The target is TrpR, a bacterial protein of the YerC/YecD family.

Target sequence: MKTQFLSNNKETKELRHAVLLLKNADEAARFFRDLLTPEEIREFGRRWSAAQLIDKGVSYRTVARQTGLSTATITRVARWLKKGMGGYALVLKRLKR

Starting binder: SKDRLFIIGFLFSFAQSQYDRAEDRLARDPDNETAREMVAVAEAAREEAAKDPENLFEIMAEYFAQMFFIKRKLDAEDAS

Co-folded model of the target and the binder:
Amino acid sequence: MKTQFLSNNKETKELRHAVLLLKNADEAARFFRDLLTPEEIREFGRRWSAAQLIDKGVSYRTVARQTGLSTATITRVARWLKKGMGGYALVLKRLKR
Amino acid sequence: SKDRLFIIGFLFSFAQSQYDRAEDRLARDPDNETAREMVAVAEAAREEAAKDPENLFEIMAEYFAQMFFIKRKLDAEDAS
Repeated sequence: MKTQFLSNNKETKELRHAVLLLKNADEAARFFRDLLTPEEIREFGRRWSAAQLIDKGVSYRTVARQTGLSTATITRVARWLKKGMGGYALVLKRLKR
Repeated sequence: SKDRLFIIGFLFSFAQSQYDRAEDRLARDPDNETAREMVAVAEAAREEAAKDPENLFEIMAEYFAQMFFIKRKLDAEDAS
């Protein structure tokens, strides 16, 4: 499969498959809670919230206040929104439809 | 659906957080093999997403899966 980049072991394949089976936010929350620490989940959720706010034109100061993220992290999120894998921009565009 | 799109957004946030962590580690420890592996996975995912943006959920699932196990190695290194 062309989406296998560096690892082809069984555990990676099984985890990828499990992620692809997730149907909604509730299933995802329960799944990720078993895999990640509460702090990691909060950080990643805050980054996603920041991306949405930045895309809407909210100032970095207001984004920092609303999300609790540092200005440095918000700058990195904005950079990924513009230049990352193209995925934030694509996902946010589809959410607006 | 919006649910699937929010899952993808979370996966991106995980992946970019781990990429940022790896870059910061390499700035002070350029020989760290685990952080180099994290960067390599991120660059491979970027290349694949550029080639096939309509397959983004599958690409992000793969990226998450690979990065998850590599990050656990780095977590273990940090704990020792």

All structures, contacts and binding outcomes here are computer predictions, not measurements.

The first candidate, F12->Y/E58->L, was rated about level with the starting design, which remained the parent. In binder helix 1, position 12 stayed against target M85 and Y88 while trading G87 for W80. In helix 3, leucine lay against target L20 much as glutamate had. Binder D20 lost its hydrogen bond to target W80, and the added hydroxyl and more hydrophobic side chain brought no net gain.

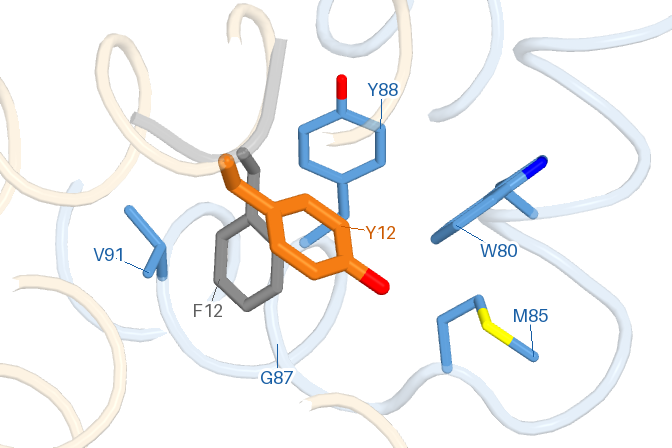
The F12->Y swap near target W80, M85, G87 and Y88, with the old side chain gray, the new one orange and target residues blue. Only one of the repeated predictions is pictured each time, with dashes for its possible hydrogen bonds; the text follows the consensus of the predictions, so the two can differ.

Q66->K, in binder helix 3, was favored by the calculation and became the parent. The glutamine had rested on target F5, S7 and T12, and lysine kept the latter two while shifting from F5 to L6. Its long aliphatic stem may suit this N-terminal stretch of the target, but no salt bridge appeared, and the contacts do not clearly explain the gain.

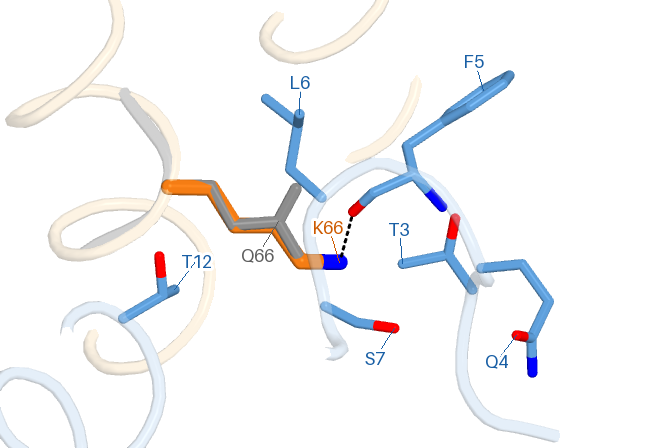
Q66->K beside target F5, L6, S7 and T12.

The calculation favored S13->A, in binder helix 1, and it was carried forward. Serine had touched target F44 and hydrogen-bonded to Y88 and the backbone of W48. Alanine gave up those bonds and sat against both F44 and W48. A small nonpolar group probably suits this aromatic patch better than a hydroxyl that must shed water, and alanine also supports a helix well.

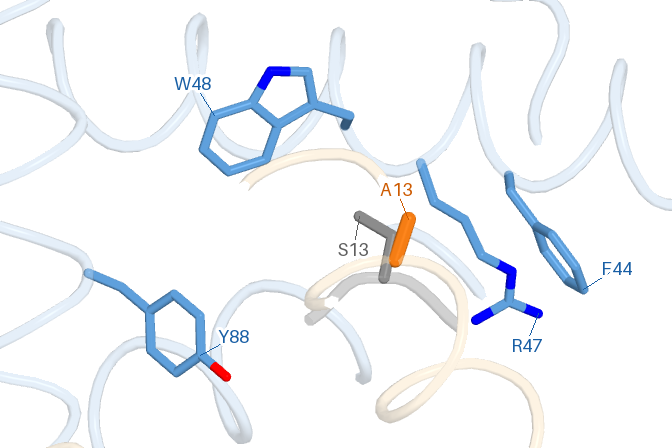
S13->A among target F44, R47, W48 and Y88.

E37->K was disfavored, and the parent stood. The glutamate, in binder helix 2, had leaned on target L6, whereas lysine found no lasting partner, and binder F10 lost touch with target I41. Reversing a charge next to a target rich in basic residues may have added to the cost.

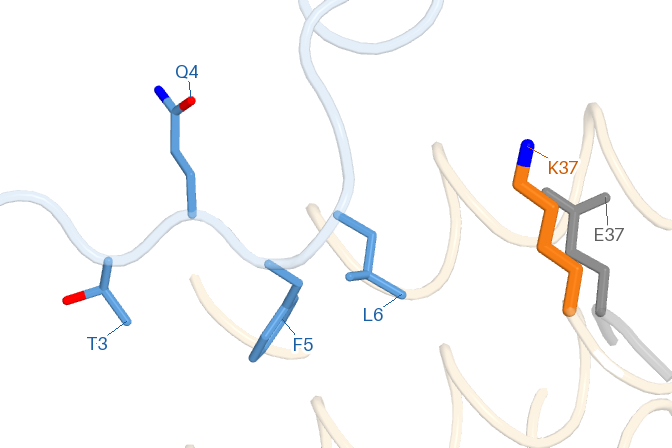
E37->K near target T3, Q4, F5 and L6.

With E23->P, the calculation came out strongly against the candidate. The swap removed a salt bridge from binder helix 1 to target R76, and binder Q16 lost its hydrogen bond to target R47 and its contact with V77. Proline cannot donate a backbone hydrogen bond, so it probably disturbed the helix as well as removing a useful charge.

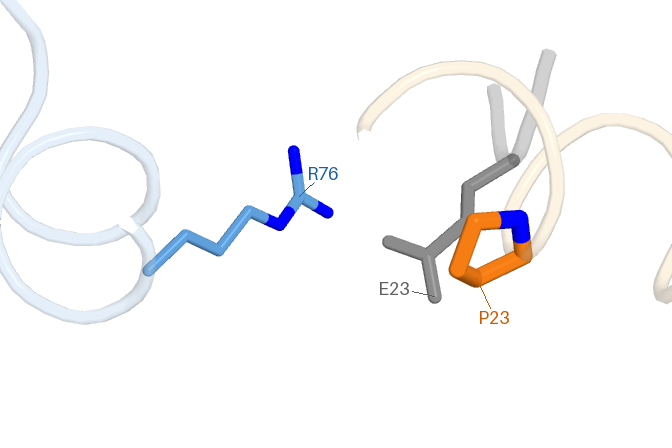
E23->P opposite target R76.

F6->A, near the start of binder helix 1, was disfavored and dropped. Neither side chain held a consistent contact with the target in this comparison, so the interface offers no direct explanation. The phenylalanine had lain against target W48 in the starting design, and alanine may simply be too short to cover that area.

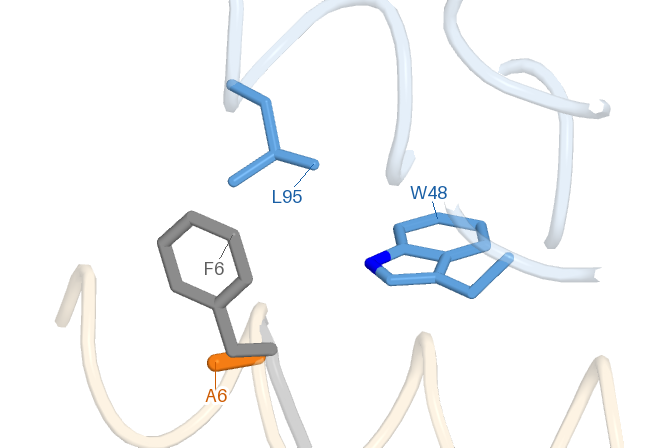
F6->A near target W48 and L95.

The calculation strongly disfavored E37->M/F57->L/F68->K. In binder helix 2, methionine kept target L6 and added F5. In helix 3, the smaller L57 retained target L20 but lost V19, while K68 put a charge among target L15, L35 and L36, although it hydrogen-bonded to the L35 backbone. Binder D20 and E23 also lost their salt bridges to target R76. Replacing aromatic rings on a hydrophobic surface was a plausible cause, but no swap was tested alone.

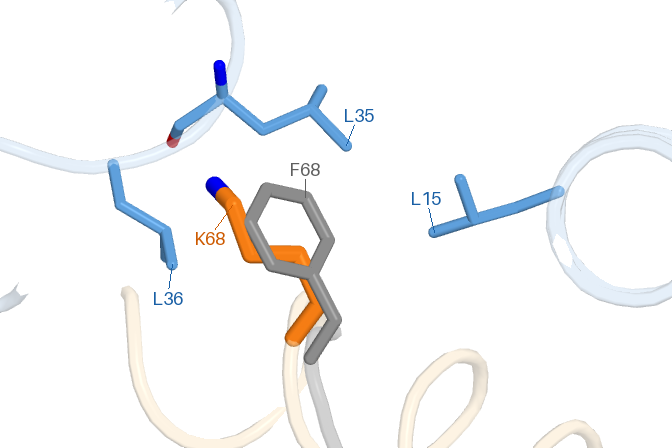
F68->K against target L15, L35 and L36.

V41->W/A42->D/R46->W, all in binder helix 2, was disfavored. Position 41 stayed clear of the target, and aspartate only grazed target W80, where A42 had made proper contact. W46 kept target W80 and M85, added G84 and ended the like-charge approach between binder R46 and target K83. That relief did not rescue the set, perhaps because a carboxylate is a poor neighbor for the face of a tryptophan.

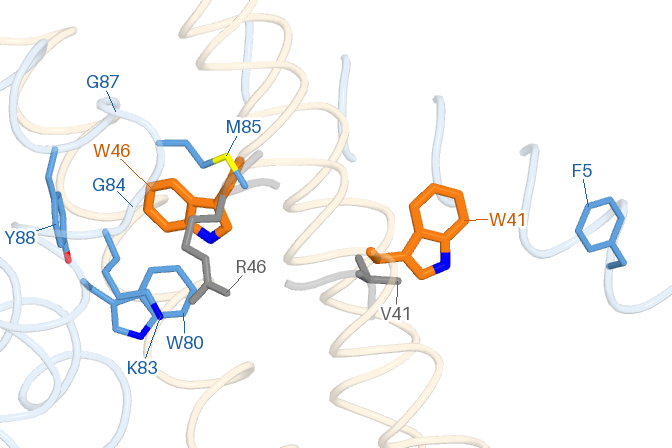
R46->W and V41->W, with target F5, W80, K83, G84 and M85.

A13->K was heavily disfavored by the calculation. Lysine still reached target W48 and added Y88, but lost F44. One turn along helix 1, binder S17 lost its hydrogen bond to target E43 and its contact with R47. The likely reading was that a long, charged side chain did not fit where alanine had let the helix lie close.

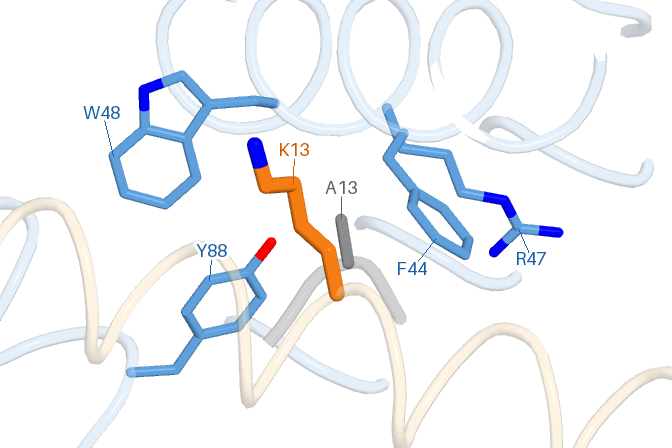
A13->K among target F44, R47, W48 and Y88.

The calculation favored F6->Q/F12->I, which became the new parent. Both swaps lay in binder helix 1. Glutamine gained a hydrogen bond and close contact with target W48, where phenylalanine had had no regular partner. I12 kept target W80 and Y88 but exchanged W48, A51, V77 and L81 for the loop glycines G86 and G87. Binder F10 also reached target G45, and binder Q16 hydrogen-bonded to target Y88. The helix may have seated better, though the credit could not be divided between the swaps.

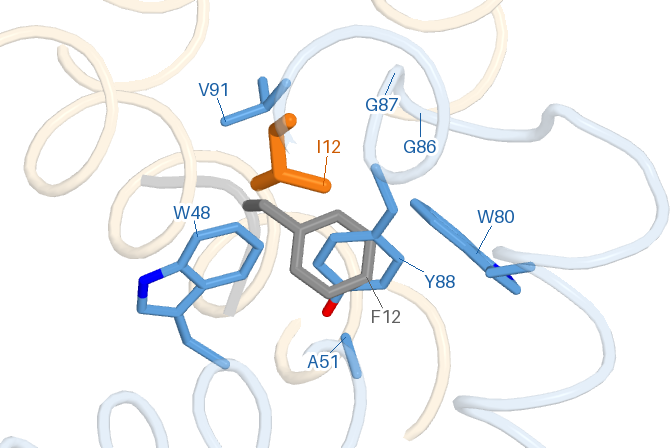
F12->I with target W48, A51, W80, G86, G87 and Y88.

R4->T/G9->K, also in helix 1, was strongly disfavored. Threonine lost the arginine's faint contact with target L22. Glycine had only brushed target W48, Y88 and V91, whereas lysine pressed against W48 and L95. The hydrogen bonds from binder Q6 to target W48 and from binder D3 to the target A25 backbone disappeared. Lysine may have wedged the helix away from the surface, but the loss of R4 could also have mattered.

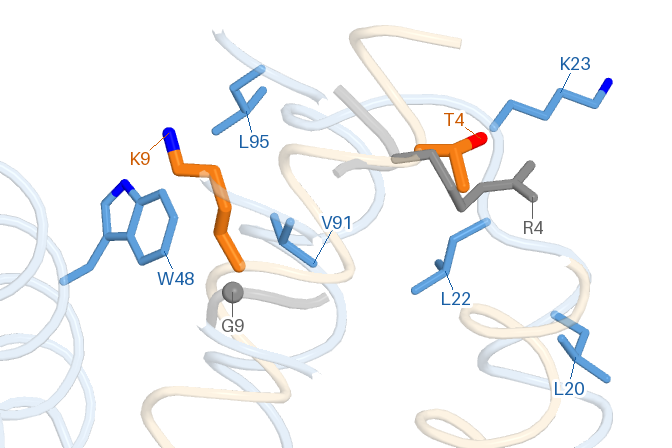
G9->K and R4->T near target L22, W48, V91 and L95.

For A13->L/E62->F, the calculation was sharply unfavorable. In binder helix 1, leucine kept target R47 and W48 but traded F44 for Y88, and binder Q6 lost its bond to target W48. In helix 3, phenylalanine still lay against target R16, without glutamate's complementary charge. The second swap clouded the result, but the resemblance to A13->K suggested that position 13 had little room even for a nonpolar side chain.

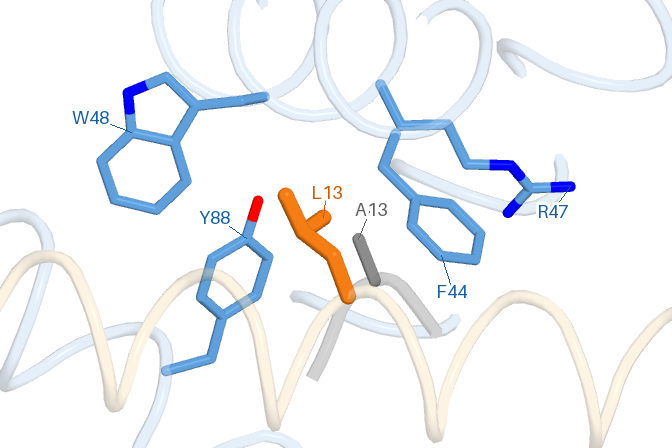
A13->L among target F44, R47, W48 and Y88.

A49->V made no clear difference to the calculation and was not kept. Alanine, in binder helix 2, had been out of contact, and valine just skimmed the target loop at M85, G86 and G87, while binder I12 lost target G86. Such glancing contact apparently added little.

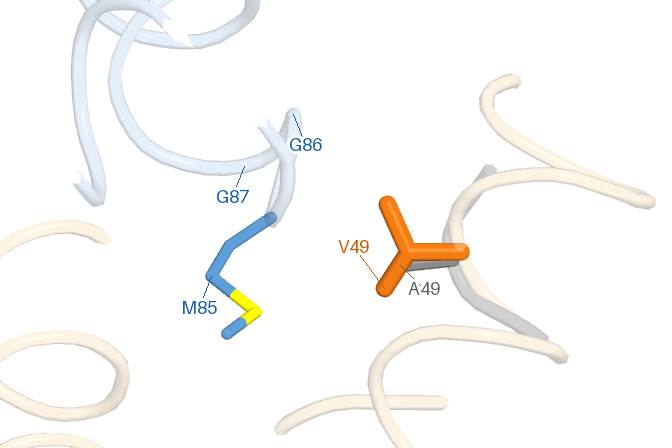
A49->V beside target M85, G86 and G87.

The calculation was indifferent to A40->E, so the parent stayed. Neither residue at this helix 2 position engaged the target, and the other contacts held. An extra negative charge with no partner seemed to offer nothing.

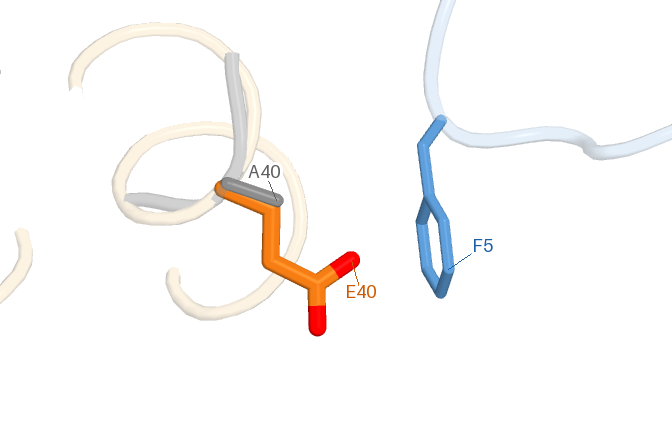
A40->E with target F5.

S17->A/K71->I was strongly disfavored. In binder helix 1, alanine stayed against target F44 and R47 but could not make serine's hydrogen bond to E43. In helix 3, isoleucine replaced the lysine's salt bridge to target E40 with only a marginal contact. Each swap thus removed a polar link to a target glutamate, and this candidate alone could not show which mattered more.

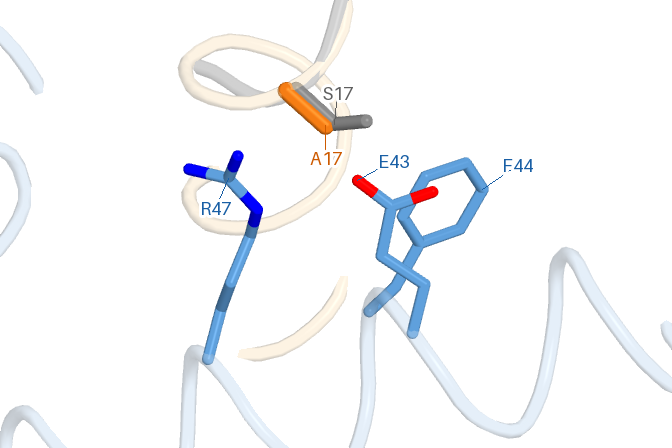
S17->A near target E43, F44 and R47.

The calculation disfavored I7->F, in binder helix 1. The ring kept isoleucine's contact with target A28 and added L22, but binder I12 lost target W80 and G86. The extra bulk may have shifted the helix, gaining contact locally at the expense of the fit further along.

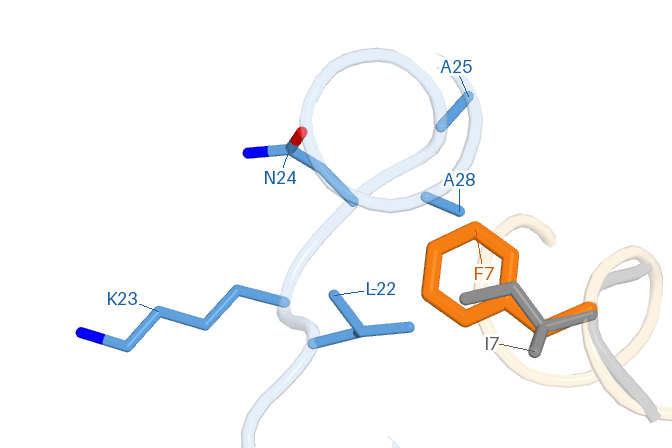
I7->F near target L22, N24, A25 and A28.

I8->T/S17->A/A45->F was favored by the calculation and replaced the parent. In binder helix 1, threonine kept isoleucine's contact with target V91, and A17 again stayed on F44 and R47 without the bond to E43. In helix 2, phenylalanine reached target G86, which alanine had not. A ring can lie close to a glycine backbone, so this may have helped, though it was not isolated. Since S17->A was tolerated here, K71->I became the likelier cause of the earlier setback.

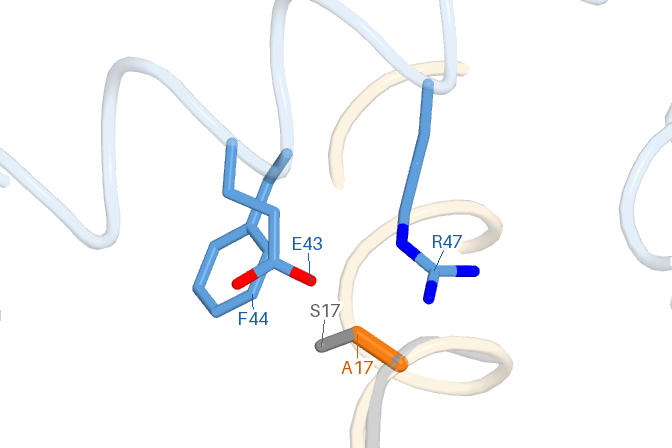
S17->A beside target E43, F44 and R47.

Q16->K, in binder helix 1, was strongly disfavored, leaving the parent in place. Glutamine had hydrogen-bonded to target Y88 and the R76 backbone while resting on V77 and W80. Lysine touched W80, G86 and Y88 but made neither bond, and binder I12 and R46 both lost target W80. The site appeared to need a neutral amide that can both donate and accept hydrogen bonds, and a positive charge near target R47 and R76 was probably unwelcome too.

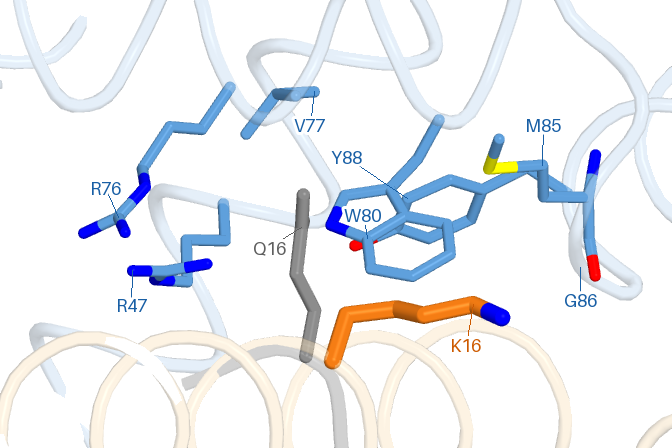
Q16->K among target R47, R76, V77, W80 and Y88.

The best design carried Q66->K, S13->A, F6->Q/F12->I and I8->T/S17->A/A45->F. The calculation favored it over the start by a wide margin and modelled its interface with confidence.

Final binder: SKDRLQITGFLIAFAQAQYDRAEDRLARDPDNETAREMVAVAEAFREEAAKDPENLFEIMAEYFAKMFFIKRKLDAEDAS

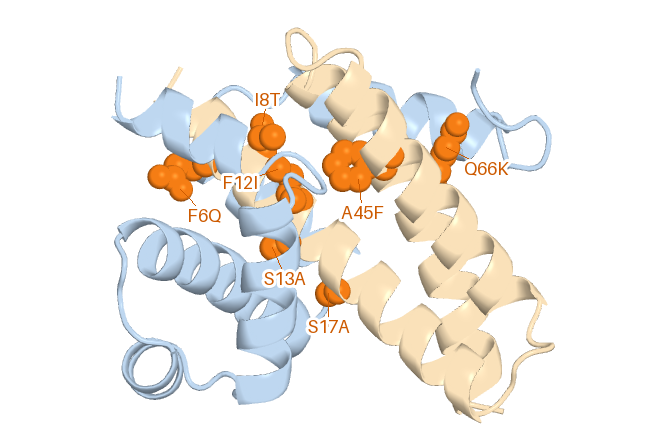
The whole final complex, with the target pale blue, the binder pale orange and side chains that differ from the start shown as orange spheres.

The predictions favor a binder whose helices 1 and 3 cover the target's hydrophobic surface. In helix 1, binder F10, L11 and F14 together covered target F32, L36, I41 and F44, while L5 lay on V91 and L95. In helix 3, binder F57, A61, F64, A65, F68 and F69 covered target T12, L15, V19, L20, F32 and L35. Most of these were never varied, so their importance is inferred from contacts. Against target F44, R47 and W48, the predictions favor small residues: alanine at binder 13, alanine or serine at 17, and probably glycine at 9. Binder I12 and F45, both introduced alongside other swaps, provided nonpolar cover for the target loop around G86.

Polar groups are favored where they have specific partners: binder Q16 for target Y88 and the R76 backbone, binder Q6 for target W48, binder D20 and D24 for target R76, and probably binder K71 for target E40. Lysine was also preferred to glutamine at binder 66, for less clear reasons. The predictions argue against bulk at binder 13 and phenylalanine at 7, alanine at 6, proline at 23, and lysine at 16 or 37, with less direct evidence against lysine at 9 or 68. Added contacts did not improve predicted binding when they came at the cost of the close fit of helix 1.